# A nanobody against a bacterial response regulator domain

Let us begin with a glutamate. It sat on a loop of our target, a bacterial response regulatory domain-containing protein, and offered a negative charge beside a largely helical surface. Facing it was a nanobody of 113 residues.

The target sequence: MHEKKRIDKMKEKILVVEDEWIIANDIKDSLADMGYRVTAIASSGEDALAKVEEEPPDLVLMDIVLKGEMTGIATAQAIRARRDIPVIFLTAYDNQYMVDQAKKIDSSGYLLKPFKDRELHIAIDMALHKKQQSGS

The starting nanobody: DVQLQASGGGSVQAGGSLRLSCVASQNLSKIFQMGWYRQVPGSQRERVALIAGELIMYAGSVEGRFTISRDNAKNSIYLQMNNLKPEDSAVYYCRAFTFLSYWGQGTQVTVSS

Nothing here rests on a binding measurement: every structure and every effect was predicted. Residues are numbered sequentially along each chain, without an antibody numbering scheme.

That glutamate was the target's E69. At the start it formed a salt bridge with the binder's R95 and a hydrogen bond with framework Y37. From CDR1, Q33 hydrogen-bonded to the same target loop, while F32 lay against the neighbouring helices. From CDR3, F97 covered the loop and F99 reached the helical surface.

A script chose the substitutions. Each candidate was built on the best design so far, the incumbent, and compared with it.

## L55I

L55I was predicted to impair binding. This CDR2 leucine had only grazed the target's Y97, and with isoleucine the complex could not be placed reliably. Isoleucine branches closer to the backbone, which may have disturbed the loop, but such a faint contact explained little. The starting design stayed.

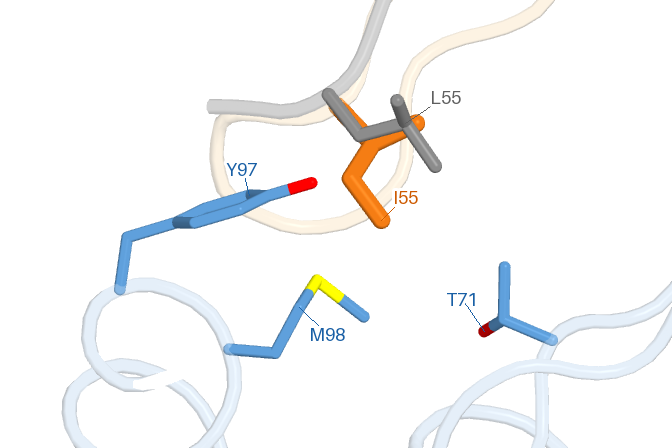
L55I, overlaid on the earlier design's pose near target T71, Y97 and M98, with the old side chain gray, the new one orange and target residues blue. Each close-up shows one of several predicted models, with close polar atoms joined by dashes; the discussion ignores those that don't recur across predictions.

## F99I

For the F99I variant, predicted binding deteriorated sharply. In CDR3, the phenylalanine had rested against the target's L49 and A78 and the charged residues E53 and R82. Isoleucine left the docking uncertain. It kept the hydrophobic character, but presumably lacked the reach and broad face of a ring.

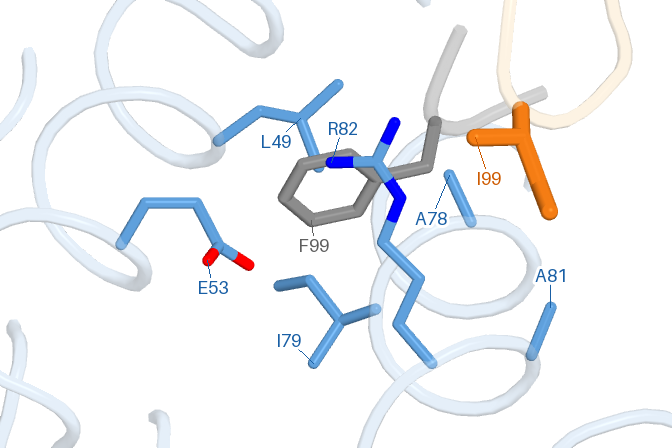
F99I beside target L49, E53, A78 and R82.

## F32S

With F32S, the prediction was weaker binding than the incumbent's. The CDR1 ring had contacted the target's I73, A74 and Q101, while its backbone hydrogen-bonded to Q77. No dependable arrangement emerged for serine. A small polar group would probably leave much of that helical surface uncovered.

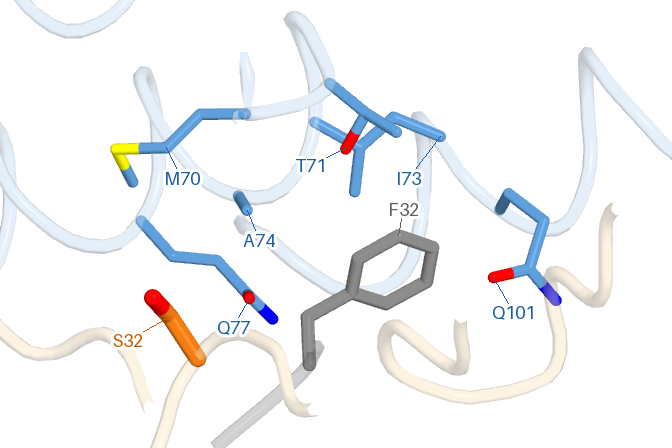
F32S with target I73, A74, Q77 and Q101.

## F99V

The predicted outcome of F99V was a large loss of binding. The model could not settle on a complex. Valine is shorter even than isoleucine, so it seemed poorly equipped to span the patch from the target's L49 to R82, as phenylalanine had.

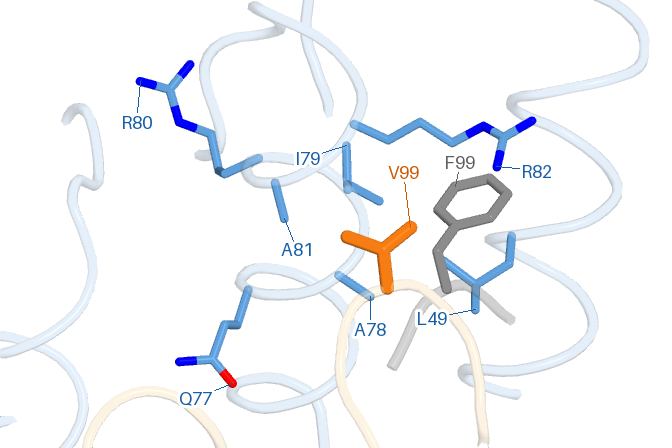
F99V, overlaid on the earlier design's pose near target L49, A78 and R82.

## F97I

Under F97I, modelled binding was worse. This CDR3 phenylalanine had lain across the target's E69 and M70, and its replacement gave no trustworthy binding geometry. A flat ring can cover both a methionine and the carbon stem of a glutamate, which isoleucine perhaps could not. The starting design remained the incumbent.

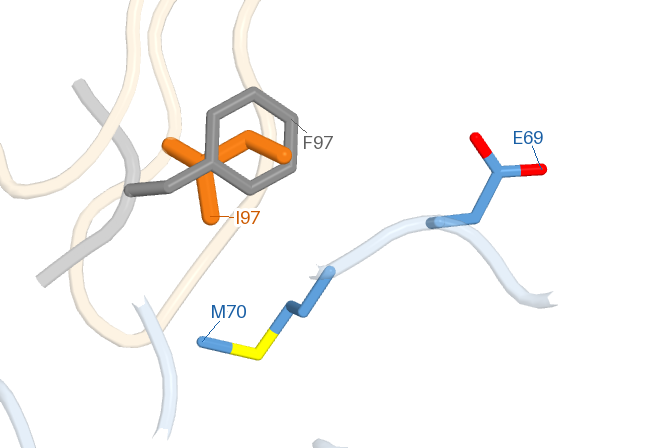
F97I next to target E69 and M70.

## I56V

I56V was predicted to improve binding. The CDR2 isoleucine had made no consistent contact, whereas the valine hydrogen-bonded through its backbone to the target's Y97.

Notice that the changes spread. The binder's F32 left the target's I73 and settled against Q77, A78 and A81, while the backbones of binder K30 and F32 lost their hydrogen bonds to Q77. Since the new bond used the main chain, I would infer that the smaller side chain let the nanobody seat itself differently. This candidate became the incumbent.

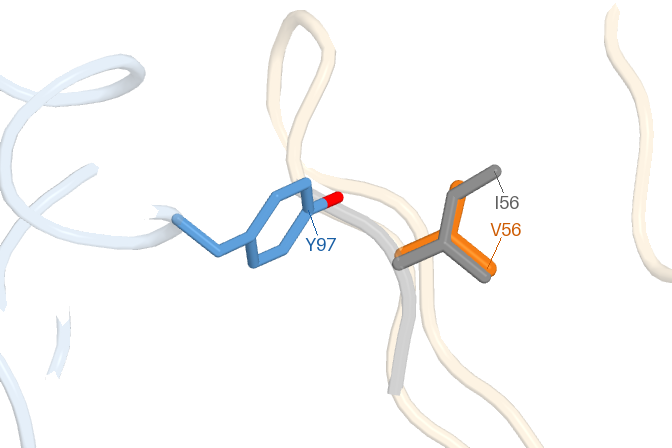
I56V near target Y97, with the old binder overlaid on the new pose.

## L55M

For the L55M variant, computed binding deteriorated greatly. In the new incumbent, L55 nestled among the target's T71, I73, Y97, M98 and Q101, with a backbone hydrogen bond to Q101. With methionine, the placement became unreliable. As isoleucine had also fared badly, leucine's particular shape seemed to matter beyond its hydrophobicity.

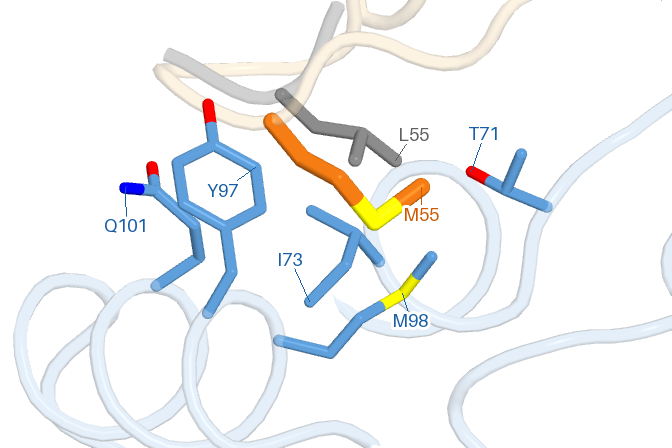
L55M among target T71, I73, Y97, M98 and Q101.

## T98V

With T98V, the prediction was binding far weaker than the incumbent's. The CDR3 threonine had merely brushed the target's M70, yet valine yielded no convincing complex. The contacts did not explain this. Valine swaps the hydroxyl for a methyl group, so perhaps the hydroxyl had helped shape the binder's own loop.

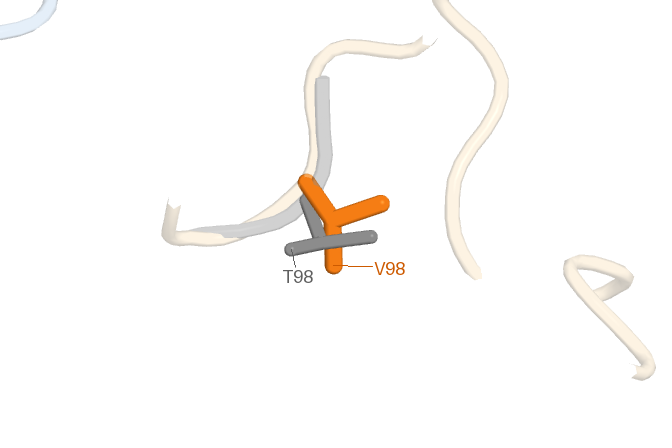
T98V, overlaid on the earlier design's pose, with no target residue close enough to draw.

## F99L

The expected outcome of F99L was a severe loss of binding. In this incumbent, the phenylalanine rested on the target's A78 and R82, and leucine left the docking unresolved. Unlike isoleucine and valine, leucine does not branch next to the backbone, so the likelier shared problem was the missing ring.

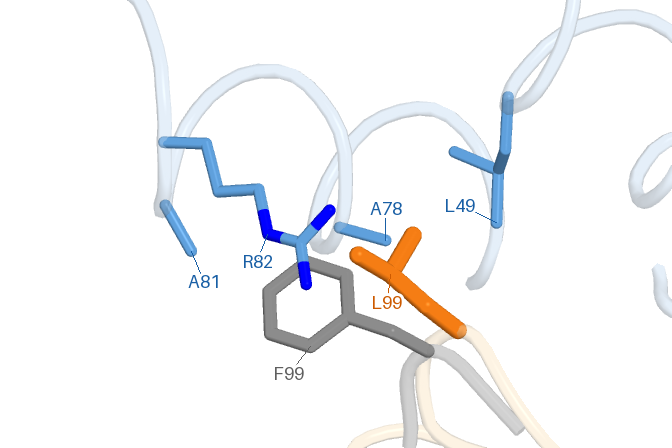
F99L, overlaid on the earlier design's pose near target L49, A78, A81 and R82.

## F99W

Under F99W, predicted binding was better. Tryptophan kept phenylalanine's contacts with the target's A78 and R82 and extended to L49, V52 and E53. Its larger ring system plausibly filled a patch that the smaller aliphatic residues could not, meeting both hydrophobic side chains and the carbon stems of charged ones. The incumbent now carried I56V and F99W.

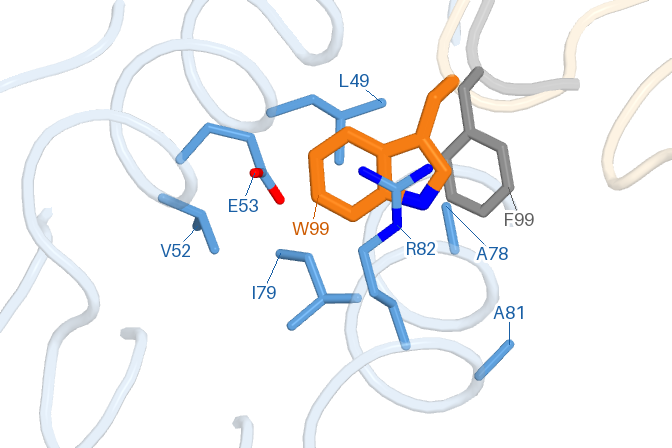
F99W with target L49, V52, E53, A78 and R82.

## L55V

L55V was expected to impair binding. Leucine had fitted closely against the target's T71, I73, Y97, M98 and Q101. Valine only skimmed I73, Y97, M98 and Q101, and the backbone hydrogen bond to Q101 was gone. It was apparently too short, although the isoleucine and methionine results suggested that size alone would not suffice.

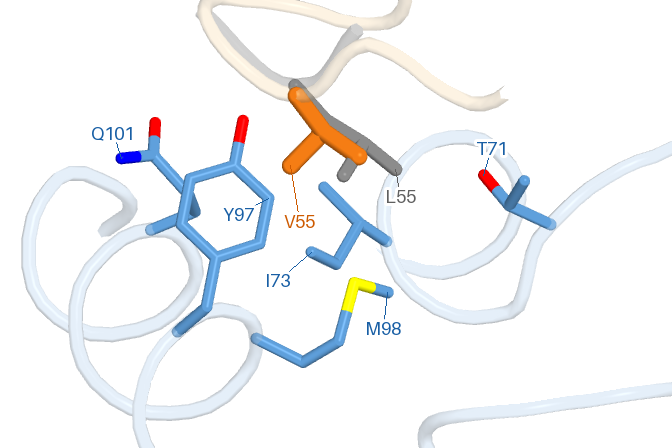
L55V among target T71, I73, Y97, M98 and Q101.

## R95N

For the R95N variant, modelled binding deteriorated steeply. Here we returned to our glutamate: the CDR3 arginine had lain against the target's E69, and asparagine made no lasting contact. The binder's Y37 also lost its hydrogen bond to E69, and framework R47 lost its salt bridge there. A new contact between binder W103 and E69 did not compensate. The long, positive arginine seemed to support a whole network around that negative charge.

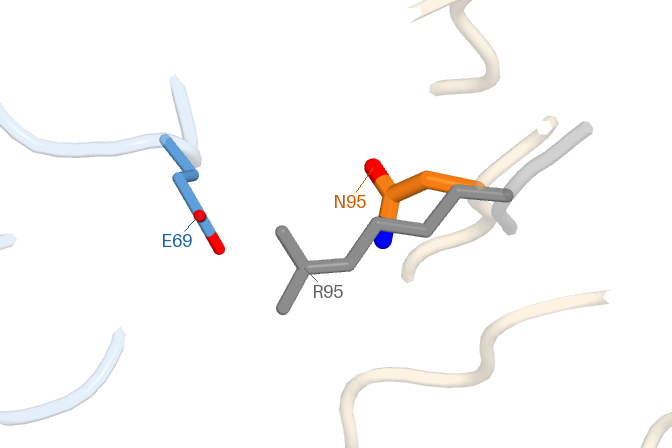
R95N beside target E69.

## T98I

With T98I, the prediction was again much weaker binding than the incumbent's. Threonine had made only glancing contact with the target's L49 and M70, and the isoleucine variant could not be docked with any certainty. Once more the contacts offered little explanation, but both nonpolar replacements lacked the hydroxyl, consistent with a role within CDR3.

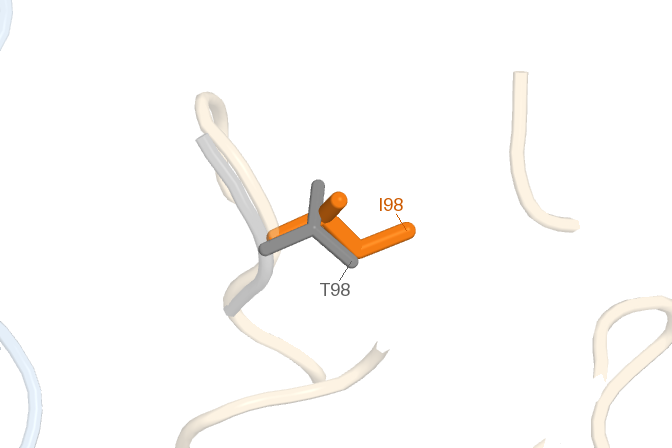
T98I, with no target residue near enough to be shown.

## Q33V

The predicted outcome of Q33V was a major loss of binding. This CDR1 glutamine had hydrogen-bonded to the backbone of the target's E69 and T71 and to the T71 side chain, while touching A74. Valine gave no reliable complex. Its side chain can neither donate nor accept hydrogen bonds, so it probably left the loop's polar groups without a partner.

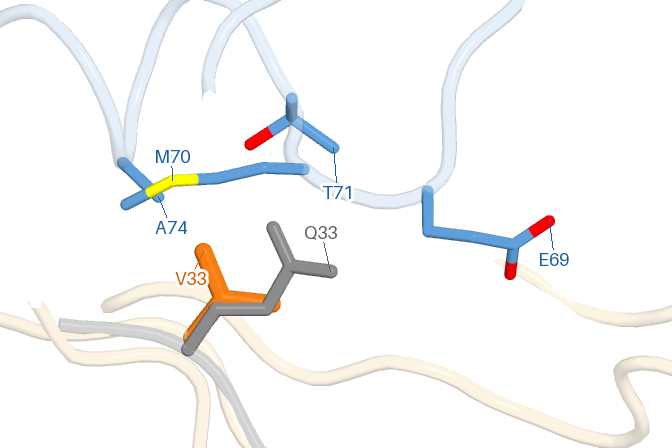
Q33V, overlaid on the earlier design's pose near target E69, M70, T71 and A74.

## G53N

Under G53N, computed binding was better. The CDR2 glycine had scarcely met the target's Q77, whereas asparagine leaned against the target's I105. No new hydrogen bond to the target appeared, so the benefit may have come from added surface contact or from a less flexible loop. G53N joined I56V and F99W in the incumbent.

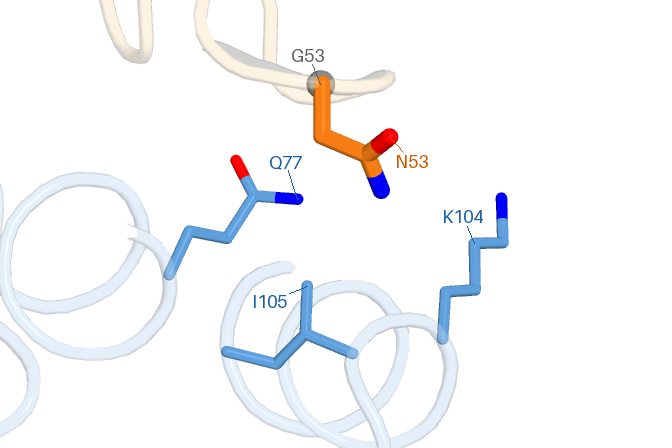
G53N near target Q77, K104 and I105.

## F32L

F32L was predicted to impair binding severely. The phenylalanine had by now spread along a target helix, over A74, Q77, A78 and A81, and leucine left the binder's position in doubt. Alanines leave a shallow surface that a broad ring can cover. With polar serine and nonpolar leucine both faring worse, the ring itself looked important.

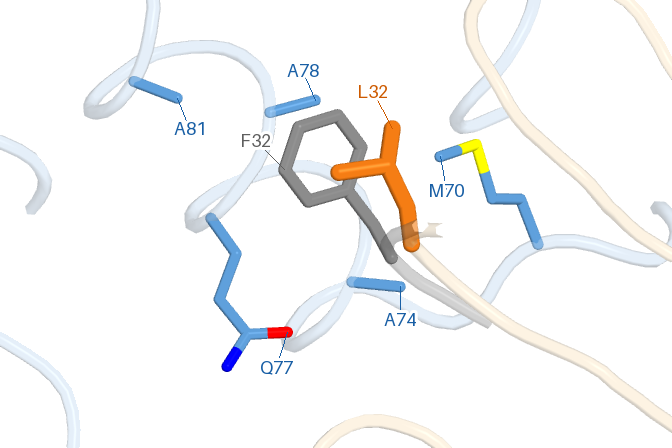
F32L with target A74, Q77, A78 and A81.

## L50N

For the L50N variant, predicted binding deteriorated markedly. The CDR2 leucine had pressed against the target's T71, while asparagine made only faint contact with T71 and E69. The binder's R47 also lost its hydrogen bond to the E69 backbone. I would infer that the nonpolar contact had helped hold those polar partners in register.

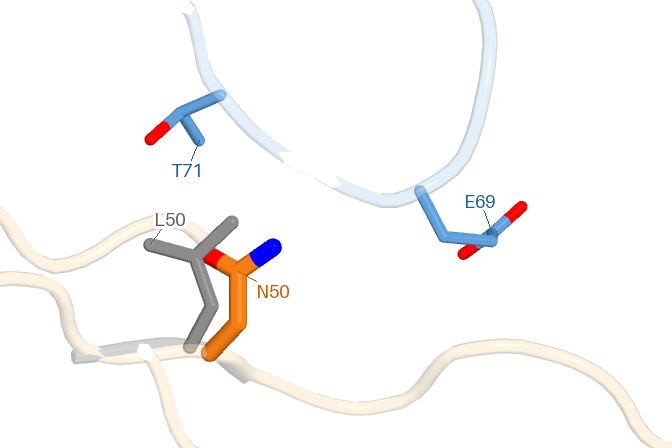
L50N next to target E69 and T71.

## F97L

With F97L, the prediction was binding greatly weakened relative to the incumbent. Leucine kept the ring's contact with the target's M70 but lost E69. Elsewhere, binder M57 met the target's M98, and binder W99 gained a hydrogen bond to the backbone of target A78 while losing V52. Those new contacts did not make up the difference. As with isoleucine, an aliphatic side chain seemed unable to cover the loop as the ring had.

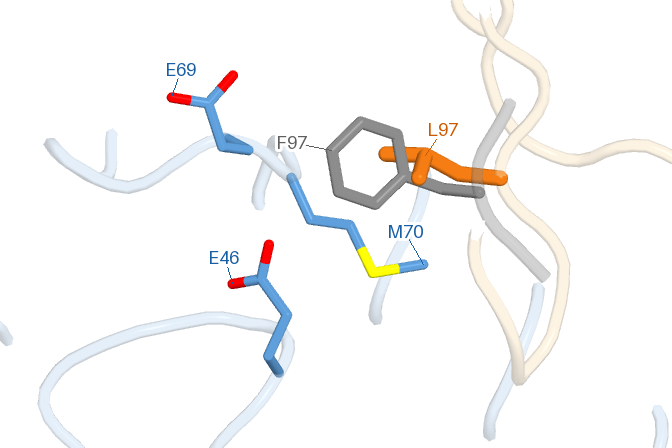
F97L with target E46, E69 and M70.

## What the target asked of a binder

The best design overall carried G53N, I56V and F99W. Its predicted binding was far better than that of the start, and its interface was modelled with confidence.

The final sequence: DVQLQASGGGSVQAGGSLRLSCVASQNLSKIFQMGWYRQVPGSQRERVALIANELVMYAGSVEGRFTISRDNAKNSIYLQMNNLKPEDSAVYYCRAFTWLSYWGQGTQVTVSS

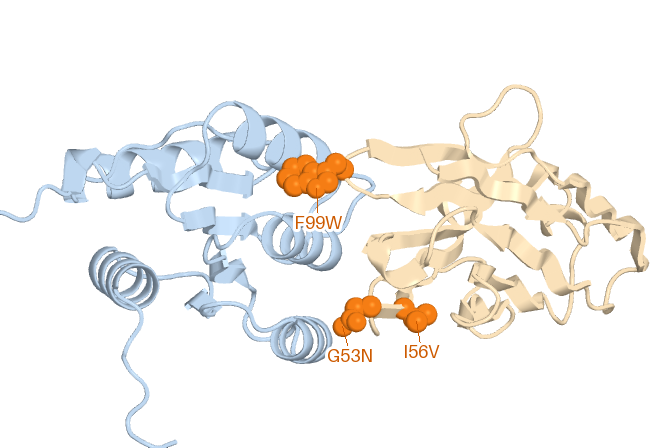
The whole final complex, with the target pale blue, the binder pale orange and the side chains that differ from the start as orange spheres.

So what did the predictions favor? At the target's E69 loop, they favored a polar network with nonpolar support. The binder's Q33 supplied hydrogen bonds, Y37 and R47 engaged the glutamate, and R95 appeared to sustain that arrangement, although it was not among the final direct contacts. Binder L50 rested on the target's T71, and F97 covered E69 and M70.

On the helices, they favored broad aromatic side chains: phenylalanine at binder position 32, along the alanine-rich face, and tryptophan at 99, across the target's L49, V52, E53, A78, I79 and R82.

In CDR2, they favored leucine at 55, fitted among the target's T71, Y97, M98 and Q101, and valine at 56, whose backbone bonded to Y97. Asparagine at 53 reached the target's I105. Binder E54 formed a salt bridge with the target's K104, though no substitution tested it.

The predictions argued against trading the rings at binder positions 32, 97 and 99 for smaller side chains, reshaping L55, making L50 polar, or removing the polar groups of Q33 and R95. They also argued against nonpolar replacements for T98, a reminder that a residue could matter while hardly meeting the target.